# Side-chain changes in a minibinder against a bacterial FHA domain protein

The target was a bacterial protein containing a forkhead-associated (FHA) domain.

Target sequence: MAKLIFDYPFMEKEYILDKDEIYIGRLATNDLSIPDYKIFKKLPVTTQKELLNLLTKVSRRHAKITFKNGKYYIQDIGTKGVGSKYGTYVNEIKLEVKKEYPLSPGDRIRFGSVECIFED

Its site combined a helical surface (Y37, F40, K41, V45, Q48, K49, L52, L55, T56) with loops (R26, L27, A28, T29, R60, R61, T79, K80), mixing hydrophobic and positively charged side chains. The starting binder had 68 residues and three helices.

Starting sequence: QKITEKQLEEIKDQIFELINEKVSDDDDNKKKARKKVKKPFKKVKKKVTDPKQRKELLEELEIILALI

Backbone model:
């Protein structure tokens, strides 16, 4: 089962890619929000403040992952489709806005300053 | 006037849930999103008059406003 693996106190360790289209971003209305607000709200206020510099670099609507033809793809979208402010990276290569990148197991994805690993 | 620590945490949870459910994802509507959070917060603030508890609630509000 395909998943994203996070190692941050504001995320669950694993996010299962259980839909054909997963929107990712800072807003709670994303399928995958960064931070996970259920977890983030329980952190001490001092920790929450320290994390703001990192979290504000994730766009409100940052990226999406799609499943099609048996394969997962990621693309940078940004709010209103004009690209994320701080970029989406796969293995440290910046994605072109709205261009699909095929994901392979072990790929390291970064949304601004927050990163995860794609496993399938 | 002064509420329990548990009641204070429940109020913080309710404010967070408003953001999760009510905040617009349109960048041009940041003022509207901030008002949607501030409005119910003002009602809660009236019920909590202890200065220490009010400061804690204001601090949480500032963090929430930074994320929306």
């Amino acid at each position: 089962m395909a998943k994203l693996i996070f190692d941050y106190p504001f995320m669950e360790k694993e996010y299962i890619l259980d839909k054909d289209e997963i929107y990712i971003g800072r807003l709670a209305t994303n399928d995958l929000s960064i931070p996970d607000y259920k977890i983030f709200k329980k952190l001490p206020v001092t920790t929450q403040k320290e994390l703001l510099n990192l979290l504000t670099k994730v766009s409100r609507r940052h990226a999406k992952i799609t499943f099609k033809n048996g394969k997962y793809y990621i693309q940078d979208i940004g709010t209103k489709g004009v690209g994320s402010k701080y970029g989406t990276y796969v293995n440290e290569i910046k994605l072109e806005v709205k261009k699909e990148y095929p994901l392979s197991p072990g790929d390291r994805i970064r949304f601004g300053s927050v990163e995860c690993i794609f496993e399938d | 006037q002064k509420i329990t620590e548990k009641q204070l945490e429940e109020i913080k949870d309710q404010i967070f849930e408003l953001i999760n459910e009510k905040v617009s994802d349109d960048d041009d509507n940041k003022k509207k999103a901030r008002k949607k959070v501030k409005k119910p917060f003002k009602k809660v603030k009236k019920k909590v008059t202890d200065p220490k508890q009010r400061k804690e609630l204001l601090e949480e509000l500032e963090i929430i406003l930074a994320l929306i």

All structures and binding effects described here were computed, and none was measured experimentally. Each candidate was made from the running best and compared with it. Mutations always refer to the binder, and target residues are identified as such.

## Helix 3 and the target's helical surface

The first candidate combined D13E, F16I and L67R, and predicted binding fell sharply. In helix 1, D13 had formed a salt bridge with target K41, and F16 had rested against target Y37, F40 and K41. In helix 3, L67 had contacted target R26, F40, L52 and L55, with a backbone hydrogen bond to target R26. No reliable pose emerged. Arginine probably suited this greasy, positively bordered patch poorly, although losing the aromatic ring may also have mattered.

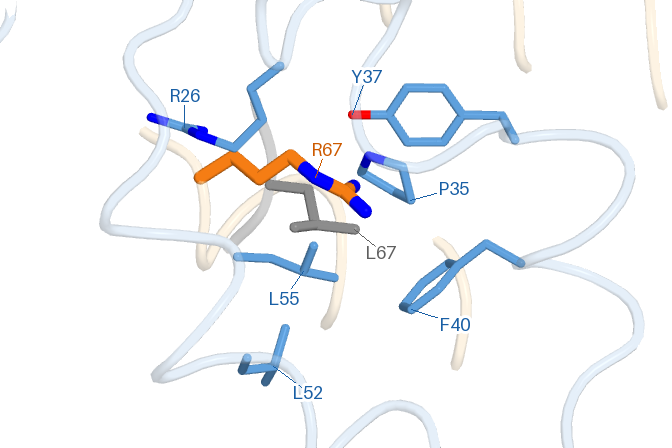
L67R is shown with target R26, F40, L52 and L55, with the old side chain gray, the new one orange and target residues blue. Only one of the repeated predictions is pictured each time, with dashes for its possible hydrogen bonds; the description keeps to bonds found in a majority of the models.

The predicted outcome of D26N with L67E was a large loss of binding. Loop residue D26 had only grazed target R60, and the variant could not be placed with confidence. Both charges had now fared badly at position 67, suggesting a need for a hydrophobic side chain, though neither was tested alone.

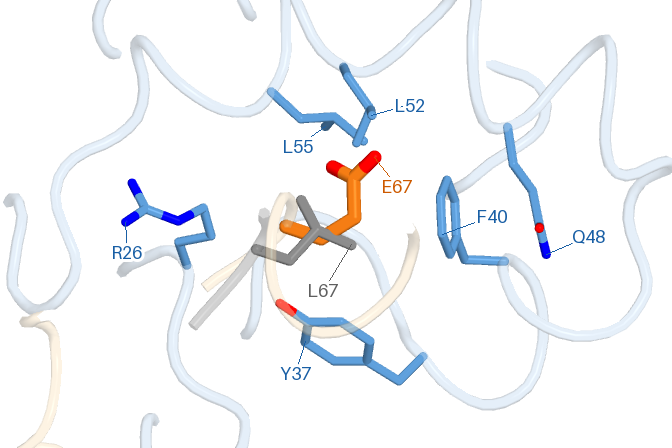
L67E is shown near target R26, F40, L52 and L55, with the variant overlaid on the earlier design's pose.

In modelled binding, the D13E/E59A variant was essentially unchanged. E13 kept the salt bridge to target K41 and added packing against it. Alanine in helix 3 gave up E59's salt bridge to target K49, while binder E60 gained contact with target V45. The lost bridge was apparently dispensable or compensated.

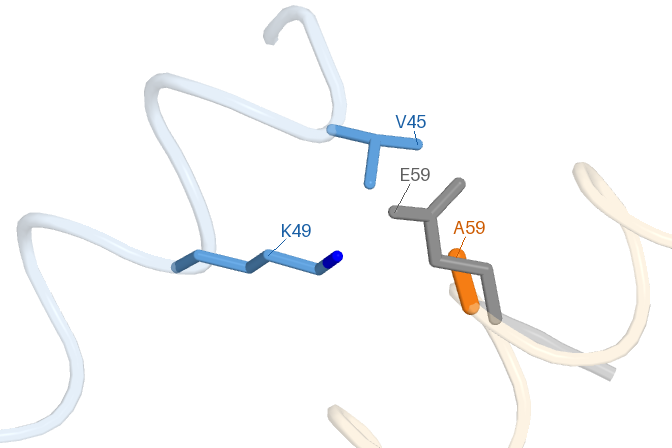
E59A is shown with target V45 and K49.

With D26E and I63Y, predicted binding dropped steeply. I63, in helix 3, had nestled among target F40, Q48, K49 and L52, and the variant had no dependable pose. Tyrosine may have been too bulky there, a likelier cause than lengthening the peripheral D26.

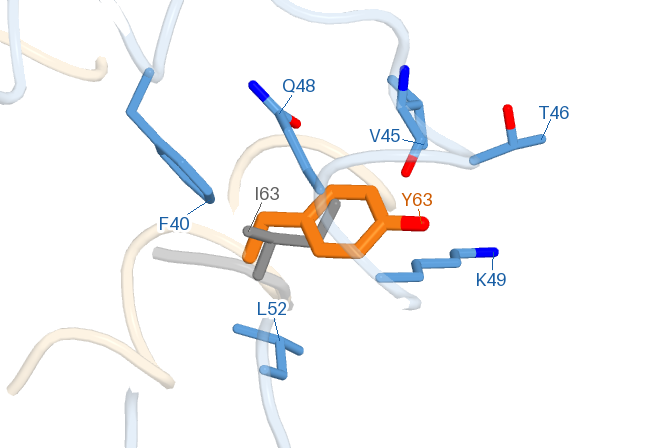
I63Y is shown among target F40, Q48, K49 and L52, with the variant overlaid on the earlier design's pose.

## The surface around target A28 and R60

N20E with D27E produced no real change in predicted binding. Position 20 in helix 1 still lay against target A28, and position 27 in helix 2 traded a glancing contact with target R60 for one with target K80. Neither glutamate found a salt bridge, so the starting design remained the running best.

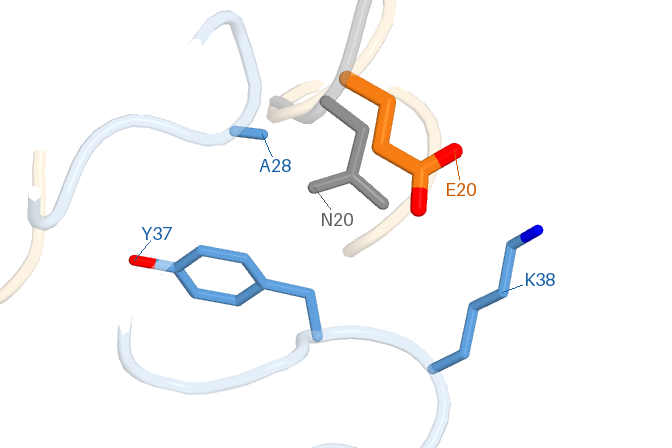
N20E is shown with target A28, Y37 and K38.

The K30R/T49S variant improved in modelled binding and became the running best. K30, in helix 2, had sat near the like charge of target R26. R30 instead packed against target R60, and binder D25 gained contact with target T79. Arginines can stack their flat guanidinium groups despite sharing a charge, which may explain the gain. Loop position 49 had no stable target contact before or after, but its contribution was not separated.

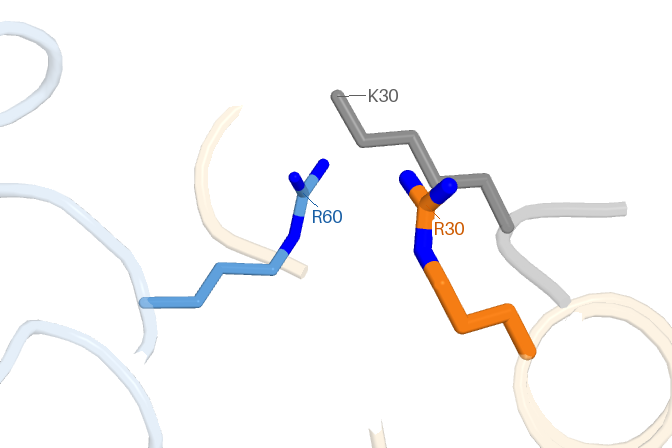
K30R is shown with target R60.

With R30H and E56F, predicted binding stayed level. Histidine kept the packing on target R60 and replaced the charge repulsion with a hydrogen bond, while position 56 in helix 3 touched target V45 as either residue. Binder K12 gained a hydrogen bond to the backbone of target K41, and D25 lost target T79. These changes may have cancelled out, and neither mutation was kept.

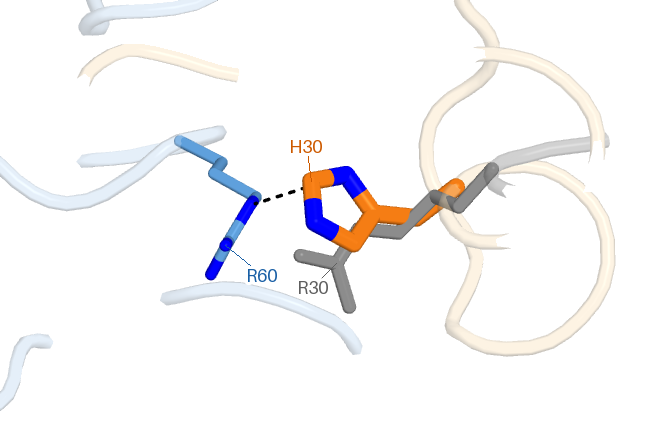
R30H is shown with target R60.

The computed result of K12L, N20L and V23W was a large loss of binding. L20 packed on target A28 and Y37, and W23, in the loop after helix 1, firmed up a faint contact with target L27. However, position 12 lost its slight contact with target V45, and binder I19 lost target Y37. The larger hydrophobic residues may have displaced existing packing.

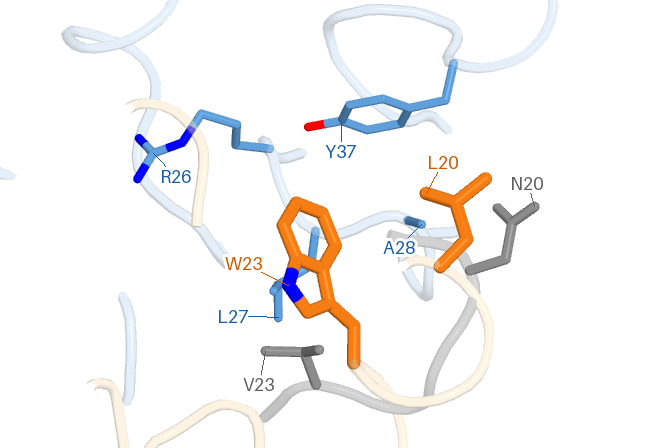
V23W and N20L are shown with target R26, L27, A28 and Y37.

## The helices and their flanks

Predicted binding improved for F16W/E59D, which became the running best. W16 contacted target Y37, F40 and K41 as phenylalanine had, plausibly covering more surface with its larger ring. D59 kept the salt bridge to target K49 and packed against it. The gain came although binder D13 lost its bridge to target K41 and binder K55 approached the like charge of target K49. Neither mutation could be credited alone.

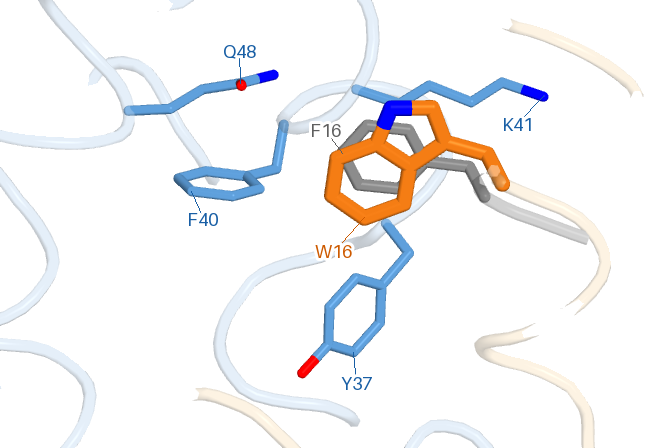
F16W is shown with target Y37, F40, K41 and Q48.

With D59S and I63Q, modelled binding declined markedly. Serine lost the bridge to target K49, and glutamine retained only target Q48 from I63's contacts. Binder I68 also lost its backbone hydrogen bond to target R60. Because the earlier candidate containing E59A had tolerated losing the bridge, the polar residue at 63 was the likelier cause.

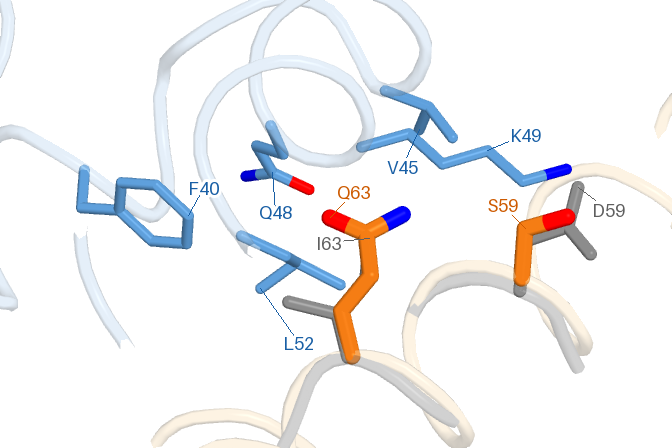
I63Q and D59S are shown with target F40, V45, Q48, K49 and L52.

A66E with I68M led to a loss of predicted binding. E66, in helix 3, still touched target L52, and the terminal M68 kept the backbone bond to target R60 while reaching target Y37. Binder I19 lost target A28, and D25 lost target T79. Placing a carboxylate against leucine may have outweighed the added packing.

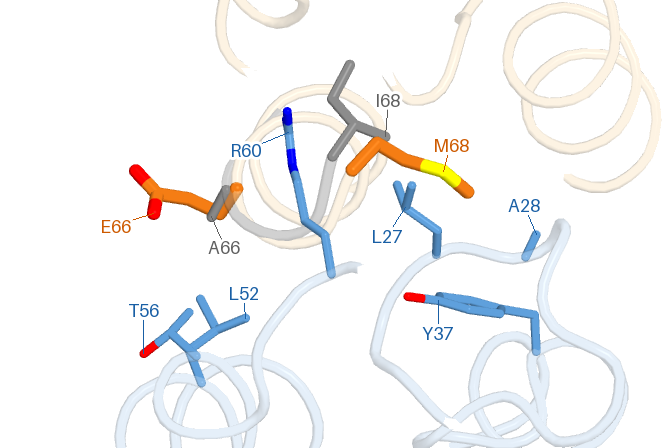
I68M and A66E are shown with target Y37, L52, T56 and R60.

The Q7E/K43D variant was about the same in computed binding and was not kept. These positions, in helices 1 and 2, had no lasting target contact before or after. Extra negative charge away from the interface evidently offered little.

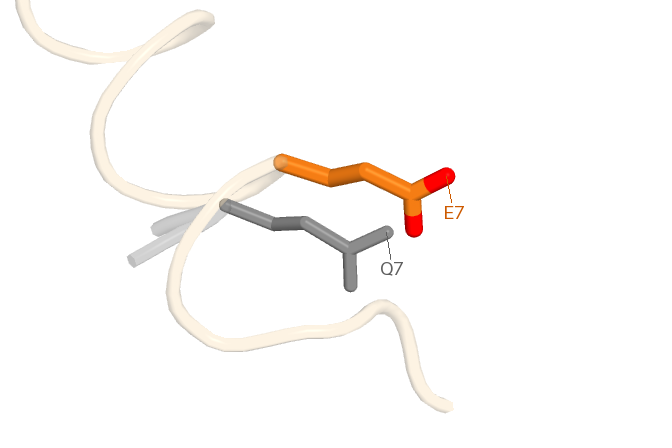
Q7E is shown with no target residue close enough to be drawn.

## The loop after helix 1 and the C-terminus

With V23G, S24L and I63V, predicted binding rose substantially, and this candidate became the running best. Contact with target L27 passed from V23 to L24, while position 24 lost its backbone hydrogen bond to target R60. Glycine's flexibility may have let the loop present the leucine. The smaller V63 retained target F40, Q48, K49 and L52, and binder E60 gained a hydrogen bond to target Q48, perhaps because helix 3 settled closer. The design tolerated losing contacts with target A28 and T79, and binder R34 approaching target R60. No variant separated the three mutations.

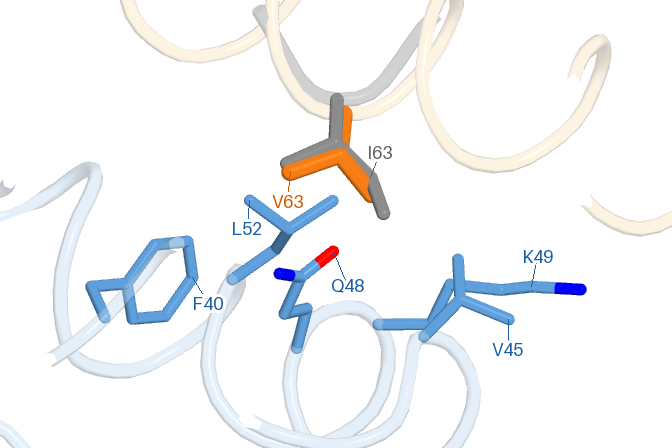
I63V is shown with target F40, V45, Q48, K49 and L52.

The predicted outcome of K47A with I68L was weaker binding. Position 47 in helix 2 made no steady target contact, and L68 preserved the backbone bond to target R60. The E60 hydrogen bond to target Q48 disappeared, possibly through a small shift of helix 3.

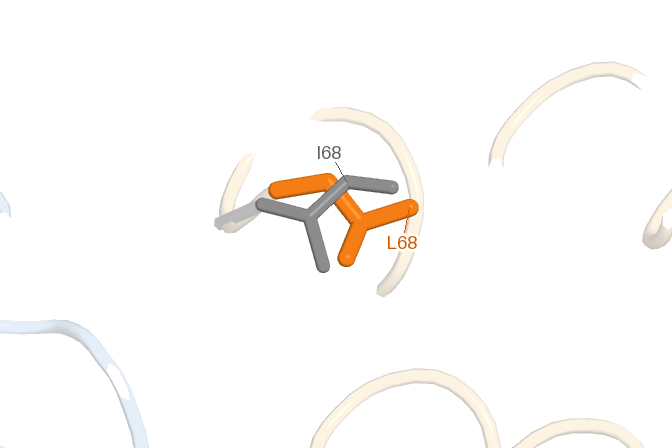
I68L is shown with no target residue close enough to be drawn.

In modelled binding, the E21V/K22Y variant was severely impaired. Both loop residues had merely brushed target T29, and neither replacement held a contact. Such small changes did not explain the loss, though the loop's shape may have been disturbed.

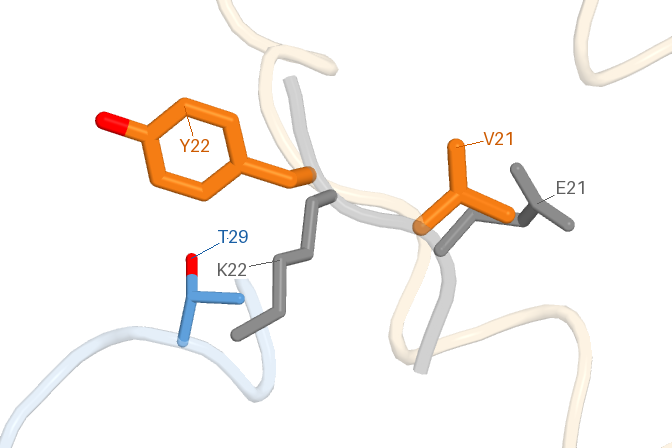
K22Y and E21V are shown with target T29.

With K38L and I68L, predicted binding went down. Position 38 in helix 2 had no stable target contact, and the backbone bond from 68 to target R60 persisted. The contacts offered no explanation, but the recurrence of I68L hinted that isoleucine was preferred.

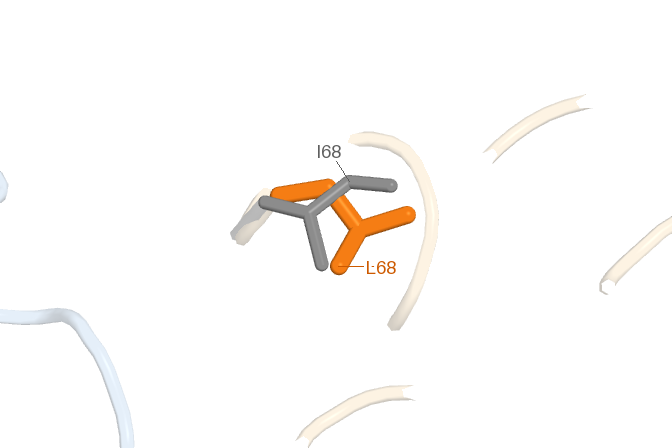
I68L is shown without target residues, none being near enough to draw.

I19V, K22Y and I68L together gave a large loss of predicted binding. V19 in helix 1 still packed on target Y37, and Y22 only skimmed target T29. L68 lost the backbone bond to target R60, and binder D25 lost its packing on target R61, suggesting a loosened hold on that target loop.

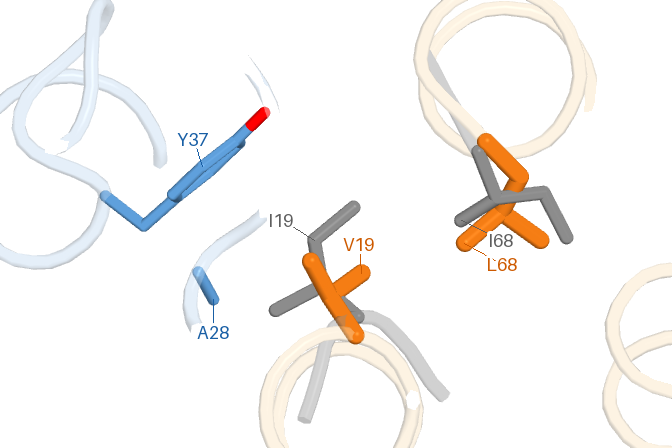
I68L and I19V are shown with target A28 and Y37.

## The resulting complex

The overall best design carried F16W, V23G, S24L, K30R, T49S, E59D and I63V. Its interface was modelled with confidence, and its predicted binding was far better than that of the starting design.

Final sequence: QKITEKQLEEIKDQIWELINEKGLDDDDNRKKARKKVKKPFKKVKKKVSDPKQRKELLDELEVILALI

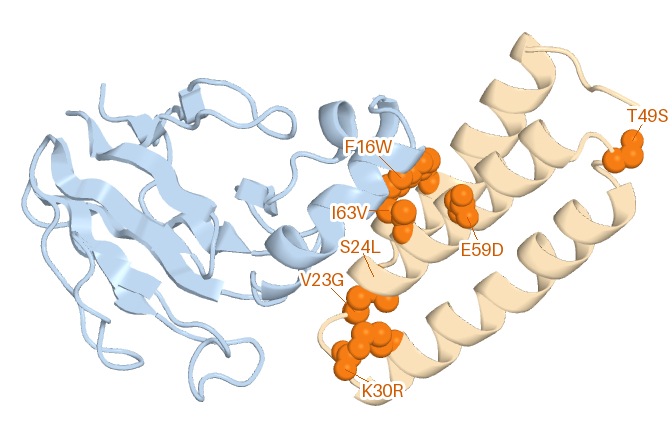
The whole final complex is shown with the target pale blue, the binder pale orange and side chains that differ from the start as orange spheres.

## What the target wants from a binder

The predictions favored a hydrophobic center: a large aromatic at binder position 16 against target Y37, F40 and K41, a compact aliphatic at 63 among target F40, Q48, K49 and L52, and leucine at 67 against target R26, F40 and L52. Binder I19, A66 and L24 extended this packing, the last accompanied by glycine at 23.

Around that center, the favored design used aspartates at 25 and 59 to pair with target R61 and K49, and E60 to hydrogen-bond with target Q48. Target R60 received packing from binder position 30, as arginine or histidine, and a backbone hydrogen bond from I68.

The predictions disfavored candidates with a charge at 66 or 67, a bulky or polar residue at 63, tyrosine at 22, tryptophan at 23, or leucine or methionine at 68. Because every mutation was tested alongside others, these preferences remain inferences.